Engineer: The target is a CDGSH-type iron-binding zinc finger domain protein from Actinomycetes, with this sequence: MTASDHEQGASVVVYENGPLLVRGDFTLRTPDGTEIDPGRDTVALCRCGKSAIKPFCDGTHKAVGFRAAAGRQTPAPRSDEAA

The starting binder is an antibody Fv: VH: EVQLVQSGAEVKKPGSSVKVSCKASGGTYKYPAISWVRQAPGQGLEWMGAIILVSGTANYAQKFQGRVTITADESTSTAYMELSSLRSEDTAVYYCARGVYSYSGADYWGQGTLVTVSS VL: NFMLTQPHSVSESPGKTVTISCTRSSGSIGSMPYQWYQQRPGSAPTTVIYEDSKRQSGVPDRFSGSIDSSSNSASLTISGLKTEDEADYYCQSFDYSLFTHVFGGGTKLTVL

Structure prediction before any mutation:
């Protein structure tokens, strides 16, 4: 692994219409501090809310047609504000 | 120790279906996935799809969408792959393989199941 | 989507070192982890390397994996070659756009 790839921490790749891919040296915990073992140094975390194995991705985002940008998204106006 | 044991070889006619089983034993991963990978004679490896045993969530390669069905019986830790509308080019060895997640690489492989499609 | 390209064959003498390349056609090699599988003639594949450089249980330390960002490639290196290393070797990664595993075409290693 080159010095520019995850050598001193973790990176997160935001996939368009898909998960957050976390690579490197990271810890997953519940709010009470309990550690969640990801089993690997690269994991995909659910963004779509529909994975059967949250917080981990299971590919359901593709099946349900989940839409989200790969980068920062400007929120749409709230419906009561737009209307 | 993880072991993957597949059902025996099959000879099928064109237009029929085949269902191959893969029994997984051992291992400690919470959400193991079983992938199905085939290899035609003299050819490379081709991923067909995967299933997460505990949830039954399946994903398919686009090439096989509509022809392949992958299911699981969590109580027996067994995955099944059924390929329909068989053609001669479906003659291959069909492997199951286990990963930590459906997108992870395989860490253990089954012994393979030869499916021969001939008239 | 991307392809993984491997040399069709490589050969080397017992005791020597061989490196098998796996070049990614598009996108950064470092965006996803890479695996290496060994398949001896007539046998099922077995996992040698996972997550770029980690050896699967039971794999000798003479097998190693690496990533080279400058050539956009993964490599499997086998030192101290033995005749039992004669096999086909496949690299593999994952394409999140298609949600599919991508295999290289395989490299036949001959130990002469």
């Amino acid at each position: 692994m080159t010095a520019s790839d995850h050598e001193q921490g973790a990176s997160v790749v935001v996939y368009e219409n898909g998960p957050l891919l976390v690579r490197g040296d990271f810890t997953l915990r519940t709010p009470d501090g309990t550690e969640i073992d990801p089993g690997r140094d690269t994991v995909a975390l659910c963004r779509c809310g529909k994975s059967a194995i949250k917080p981990f991705c299971d590919g359901t985002h593709k099946a349900v047609g989940f839409r989200a940008a790969a980068g920062r998204q400007t929120p749409a106006p709230r419906s009561d504000e737009a209307a | 120790e993880v072991q993957l044991v597949q059902s025996g070889a099959e000879v099928k006619k064109p237009g029929s279906s085949v269902k191959v089983s893969c029994k997984a034993s051992g291992g400690t991963y919470k959400y193991p996935a079983i992938s199905w990978v085939r290899q035609a004679p003299g050819q490379g490896l081709e991923w067909m799809g995967a299933i997460i045993l505990v949830s039954g969530t399946a994903n398919y390669a686009q090439k096989f969408q509509g022809r392949v069905t992958i299911t699981a019986d969590e109580s027996t830790s067994t995955a099944y792959m059924e390929l329909s509308s068989l053609r001669s080019e479906d003659t291959a060895v069909y492997y199951c393989a286990r990963g930590v997640y459906s997108y992870s690489g395989a860490d253990y492989w089954g012994q393979g199941t030869l499916v021969t499609v001939s008239s | 989507n991307f392809m993984l390209t491997q040399p069709h064959s490589v050969s080397e003498s017992p005791g020597k070192t061989v490196t098998i390349s796996c070049t990614r056609s598009s996108g950064s090699i470092g965006s996803m982890p890479y695996q290496w599988y060994q398949q001896r003639p007539g046998s099922a594949p077995t996992t040698v390397i996972y997550e770029d450089s980690k050896r699967q249980s039971g794999v000798p330390d003479r097998f190693s994996g690496s990533i080279d960002s400058s050539s956009n490639s993964a490599s499997l290196t086998i030192s101290g070659l033995k005749t039992e290393d004669e096999a086909d070797y496949y690299c593999q990664s994952f394409d999140y756009s298609l949600f599919t595993h991508v295999f290289g075409g395989g490299t036949k290693l001959t130990v002469l």

Where do they meet?

Analyst: The binding changes reflect how a structure prediction model rates each variant's interface, so structures and outcomes are computed, not measured. H: and L: mark the binder's heavy and light chains, numbered sequentially rather than by an antibody scheme. Target residues have no prefix.

The site has a charged region, where Arg40, Asp41 and Arg23 form salt bridges with H:Asp107, L:Lys54 and L:Asp52, respectively. Heavy-chain tyrosines cover a more hydrophobic surface at Val43, Ala44, Ile53 and Phe56, while CDR-H2 meets Asp58. CDR-L3 reaches Tyr15, Pro19 and Leu21, as well as the stretch from Gly59 to Lys62.

Engineer: What does L:Glu51Trp do in CDR-L2?

Analyst: This mutant is predicted to bind worse, so the starting design remains the running best. The glutamate lies against Arg40 and Asp41 and hydrogen-bonds to the backbone of Asp41 and Thr42. Tryptophan keeps the packing and removes a negative charge near Asp41, but the hydrogen bonds go, and L:Tyr50 loses contact with Arg40. Those losses probably outweigh any relief from repulsion.

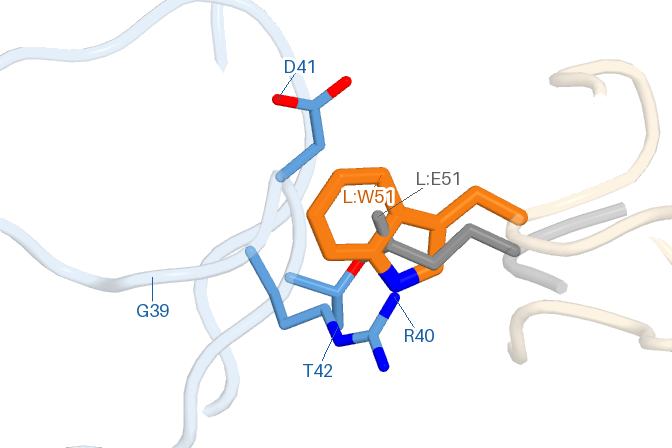
L:Glu51Trp beside Arg40, Asp41 and Thr42, with the old side chain in gray, the new one in orange and target residues in blue. Throughout, dashed lines are the polar contacts of just the one model drawn; a bond that most other predictions lack is treated as absent in the text.

Engineer: What about H:Tyr101His + L:Tyr50Phe?

Analyst: Predicted binding is about the same, and neither substitution is kept. In CDR-H3, histidine preserves the tyrosine's hydrogen bond to the Pro38 backbone and its contacts with Val43 and Phe56, and it also reaches Arg40. In the light-chain framework, phenylalanine rests against Arg40 as tyrosine does. Both new rings appear to be adequate stand-ins.

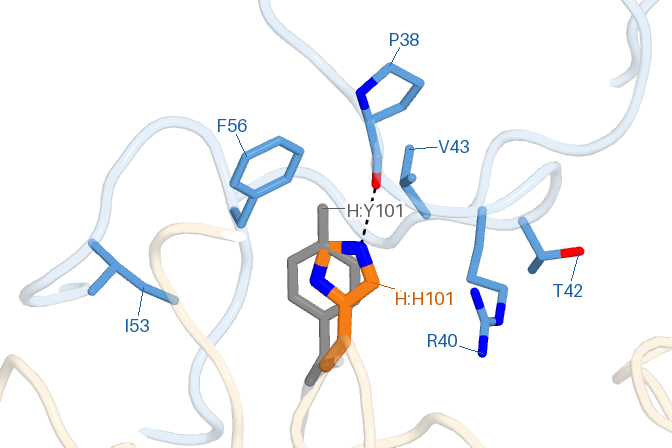
H:Tyr101His with Pro38, Arg40, Val43 and Phe56.

Engineer: And L:Tyr50Trp by itself?

Analyst: It is expected to make little difference, and the running best stands. Tryptophan also sits against Arg40. Aromatic faces generally pair well with arginine's flat guanidinium group, which may be why all three aromatic side chains serve here.

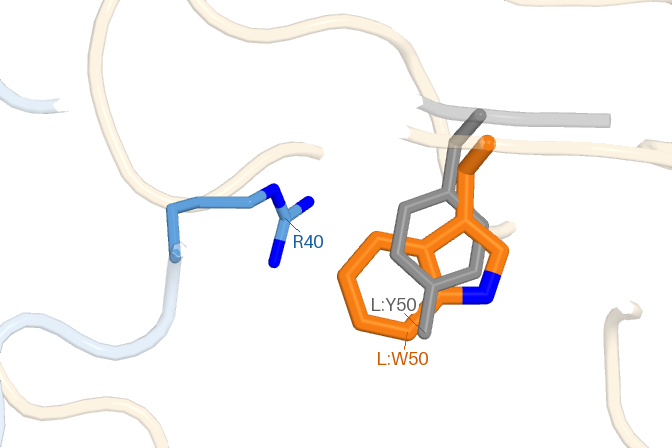
L:Tyr50Trp next to Arg40.

Engineer: How does L:Pro33Ser fare in CDR-L1?

Analyst: It is a comparable predicted binder and is not carried forward. Proline fits against Arg23 and Thr42, whereas the small, polar serine only grazes them. That suggests close packing at this position contributes little.

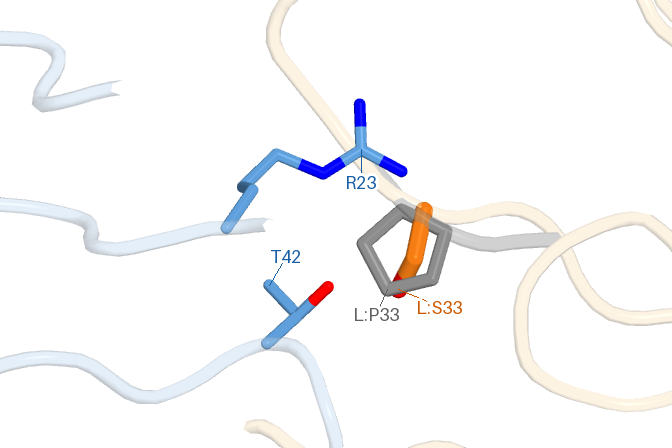
L:Pro33Ser with Arg23 and Thr42.

Engineer: What happens with H:Thr57Lys in CDR-H2?

Analyst: Predicted binding hardly moves, so threonine stays. It touches Asp58 and hydrogen-bonds to it. Lysine lies along Asp58 and Thr60, but gives up the hydrogen bond and forms no salt bridge. Placing a positive charge near an aspartate does not guarantee that they pair.

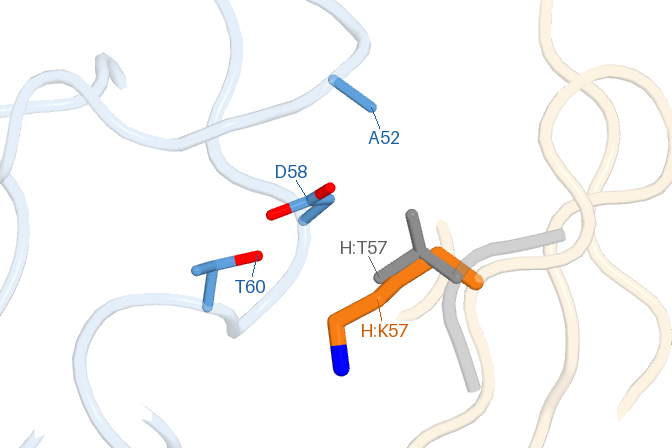
H:Thr57Lys near Ala52, Asp58 and Thr60.

Engineer: And L:Phe99Arg in CDR-L3?

Analyst: That is expected to hurt, and it is dropped. Phenylalanine rests on Gly59 and His61. The prediction cannot place the arginine mutant reliably, so its contacts are unknown. Replacing a flat nonpolar ring with a flexible, charged chain may spoil the fit, but that is only an inference.

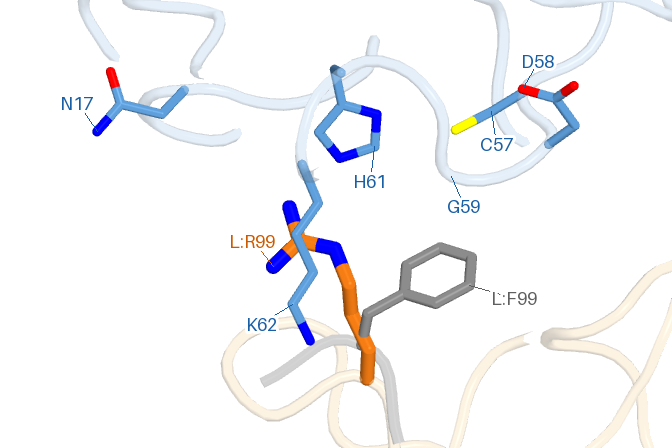
L:Phe99Arg with Asp58, Gly59, His61 and Lys62.

Engineer: What comes of L:Glu51Trp + L:Lys54His?

Analyst: This mutant is a poorer predicted binder, leaving the running best unchanged. The original CDR-L2 pair supplies hydrogen bonds to the Asp41 and Thr42 backbone and a salt bridge to Asp41. The new arrangement is too uncertain to describe. Histidine, usually neutral, is unlikely to replace lysine's charge, but the tryptophan alone is already expected to hurt, so the histidine's share is unclear.

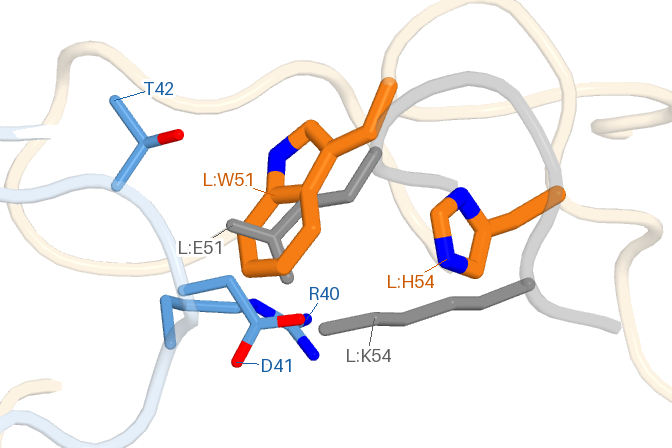
L:Glu51Trp + L:Lys54His beside Arg40, Asp41 and Thr42.

Engineer: How about L:Gly30Glu in CDR-L1?

Analyst: It is predicted to bind about equally well, and glycine is retained. Both residues hydrogen-bond to Arg23 through their own backbone, which needs no particular side chain. The added carboxylate makes no salt bridge with that arginine.

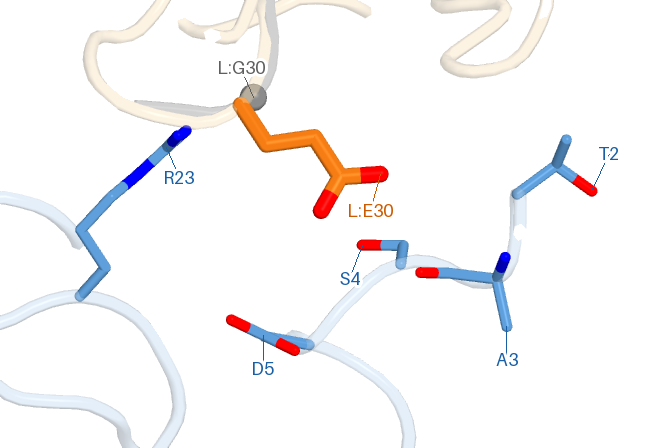
L:Gly30Glu with Arg23 and target residues Thr2 to Asp5.

Engineer: What does H:Tyr101Ser do?

Analyst: It leaves predicted binding roughly level and is not adopted. Serine makes no lasting contact, giving up the tyrosine's hold on Pro38, Val43 and Phe56. The salt bridge from H:Asp107 to Arg40 also disappears, while the L:Ser97 backbone gains a hydrogen bond to His61. The contacts do not readily explain why so much loss costs so little.

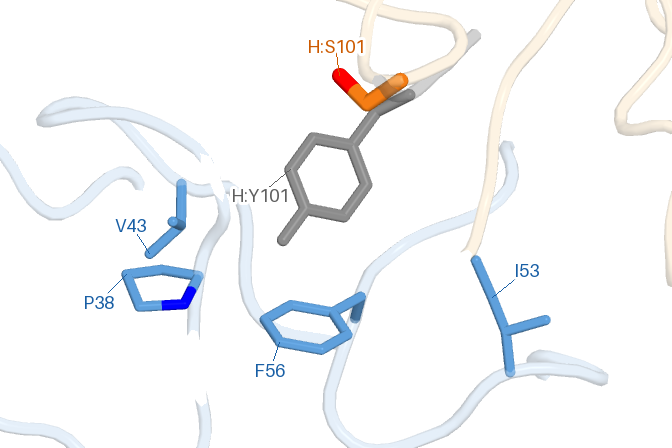
H:Tyr101Ser with Pro38, Val43, Ile53 and Phe56.

Engineer: And L:Phe99Tyr?

Analyst: No real change in binding is predicted, so phenylalanine remains. Tyrosine keeps the ring on Gly59 and His61, touches Asp58 and adds a hydrogen bond to the Gly59 backbone. Taken with the arginine mutant, this suggests that the ring matters and the hydroxyl is optional.

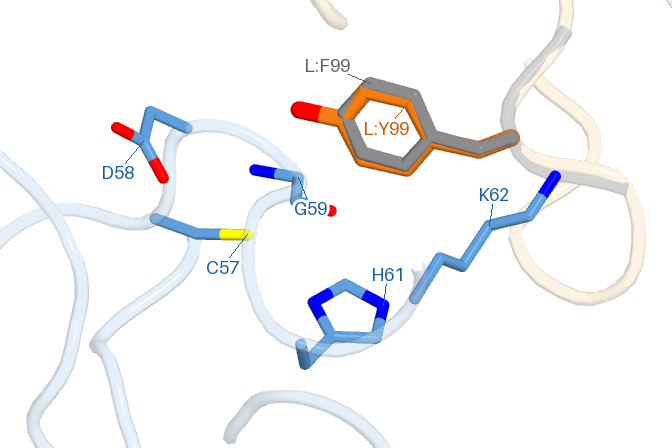
L:Phe99Tyr alongside Asp58, Gly59 and His61.

Engineer: What about H:Tyr29Phe + H:Tyr31Phe in CDR-H1?

Analyst: The pair is expected neither to help nor to hurt, and both tyrosines stay. Without its hydroxyl, H:Phe29 trades a hydrogen bond to Arg40 for packing against Pro38 and Gly39. H:Phe31 holds on to Ile53 but loses Phe56. These changes may offset each other, or each may be minor.

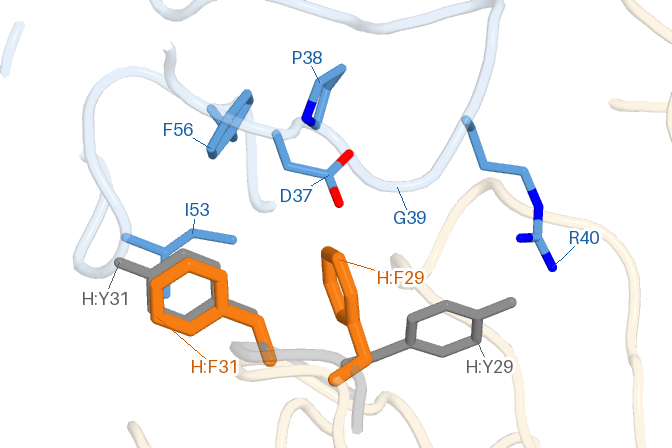
H:Tyr29Phe + H:Tyr31Phe with Pro38, Gly39, Arg40, Ile53 and Phe56.

Engineer: How does H:Lys30Tyr + L:Ser97Thr fare?

Analyst: This mutant is predicted to bind better and becomes the running best, with both substitutions carried forward. Neither original residue has a consistent target contact. In CDR-H1, the new tyrosine only brushes Asp37. In CDR-L3, threonine hydrogen-bonds to the Glu16 backbone and uses its own backbone to bond with His61. Elsewhere, H:Val100 gains contact with Gly39, and the L:Ser31 backbone bonds to Tyr15.

Threonine's branched side chain may steady its loop against the target. However, neither substitution is tried alone, so the credit belongs to the pair.

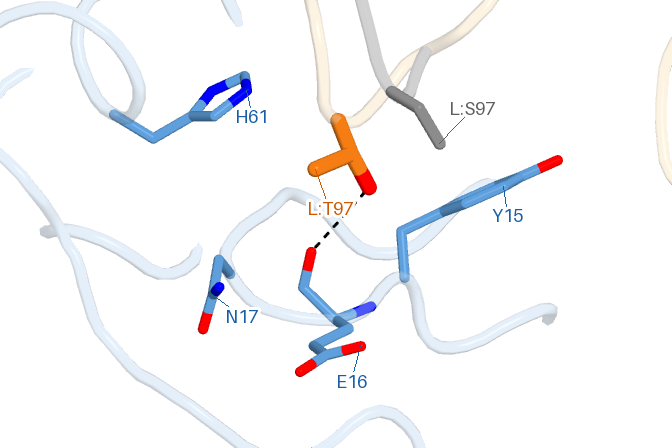
L:Ser97Thr with Tyr15, Glu16, Asn17 and His61.

Engineer: On that background, what does L:Gly30Leu do?

Analyst: It gives a poorer predicted binder and is set aside. The backbone hydrogen bond to Arg23 survives, and leucine adds contacts with Met1 and His6 at the target's N-terminus. H:Ile52 also gains contact with Ile53. Against that, L:Pro33 parts from Arg23, H:Val100 parts from Gly39, and the H:Tyr60 backbone loses a hydrogen bond to Lys62. The added bulk may shift the interface unfavorably in this setting.

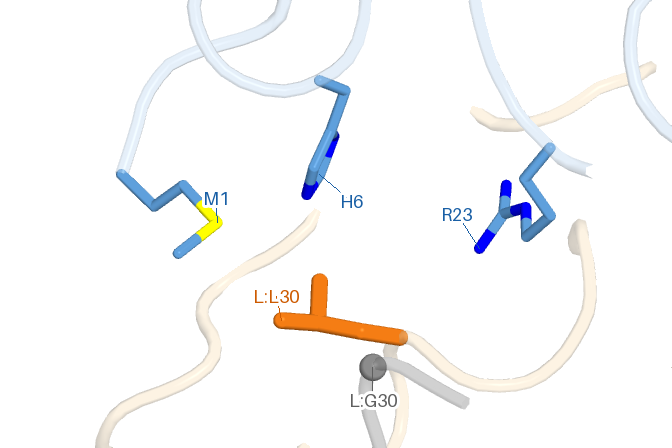
L:Gly30Leu with Met1, His6 and Arg23.

Engineer: And L:Tyr96Leu in CDR-L3?

Analyst: That is expected to help, and it joins the running best. Tyrosine contacts Tyr15, Pro19, Leu21 and Ala44, with a hydrogen bond from its backbone to His61. Leucine keeps only Tyr15, Pro19 and Leu21. Meanwhile, L:Met32 settles against Leu21 and H:Ile52 against Ile53. The backbone bonds from H:Tyr60 to Lys62 and from L:Ser31 to Tyr15 go, as does the contact of H:Val100 with Gly39.

A smaller, wholly nonpolar side chain plausibly fits this hydrophobic patch better and lets its neighbors close in, even at the cost of some hydrogen bonds.

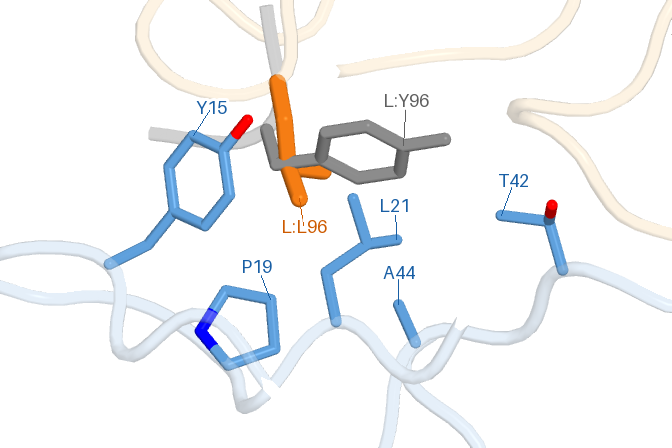
L:Tyr96Leu with Tyr15, Pro19, Leu21 and Ala44.

Engineer: With L:Leu96 in place, what does L:Gly30Leu do?

Analyst: Here predicted binding is essentially unchanged, and glycine stays. Leucine keeps the backbone hydrogen bond to Arg23 without engaging Met1 or His6. Its earlier penalty therefore seems to depend on the surrounding design. Since glutamate is also tolerated, the position does not appear to require glycine.

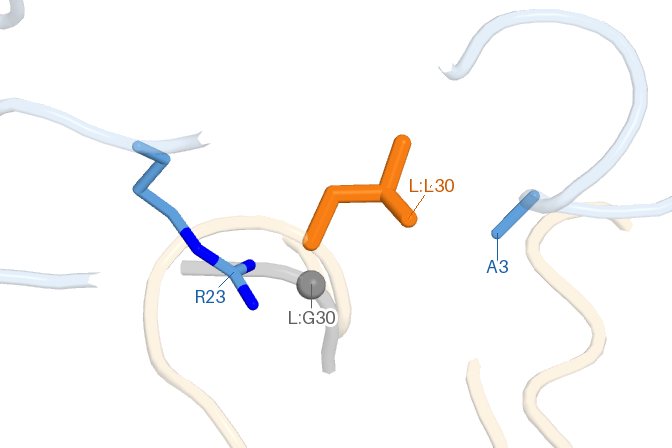
L:Gly30Leu near Ala3 and Arg23.

Engineer: Which design is best overall?

Analyst: The one carrying H:Lys30Tyr + L:Tyr96Leu + L:Ser97Thr. It is predicted to bind far better than the start, though confidence in its modelled interface is moderate. Its sequence is: VH: EVQLVQSGAEVKKPGSSVKVSCKASGGTYYYPAISWVRQAPGQGLEWMGAIILVSGTANYAQKFQGRVTITADESTSTAYMELSSLRSEDTAVYYCARGVYSYSGADYWGQGTLVTVSS VL: NFMLTQPHSVSESPGKTVTISCTRSSGSIGSMPYQWYQQRPGSAPTTVIYEDSKRQSGVPDRFSGSIDSSSNSASLTISGLKTEDEADYYCQSFDLTLFTHVFGGGTKLTVL

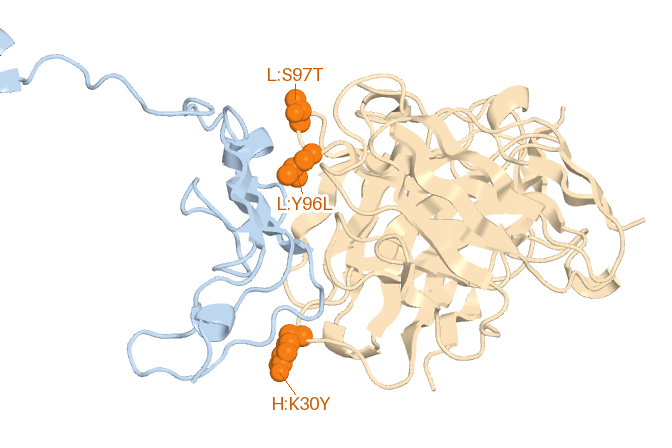
The whole final complex, with the target in pale blue, the binder in pale orange and the side chains of H:Lys30Tyr + L:Tyr96Leu + L:Ser97Thr as orange spheres.

Engineer: What does this target want from a binder?

Analyst: The predictions favor a compact hydrophobic side chain, L:Leu96, on Tyr15, Pro19 and Leu21, supported by L:Met32. They favor L:Thr97 together with H:Tyr30, although in the final model the threonine's only contact is a hydrogen bond from its backbone to Lys62. They also favor an aromatic ring at L:99, either phenylalanine or tyrosine, over Gly59 and His61.

In the charged region, the preferred design keeps L:Glu51 bonded to the Asp41 and Thr42 backbone, with L:Asp52, L:Lys54 and H:Asp107 facing opposite charges and an aromatic residue at L:50 against Arg40. H:Tyr31, H:Tyr101 and H:Tyr103 cover the surface around Val43, Ile53 and Phe56, while H:Ile52, H:Thr57 and H:Asn59 meet Asp58. Not every contact is a requirement: H:101 accepts even serine, and several of these positions are never varied.

The predictions argue against tryptophan at L:51 and arginine at L:99, and leucine at L:30 is neutral at best. Extra bulk, a nearby opposite charge or one more hydrogen bond is not in itself enough to improve predicted binding here.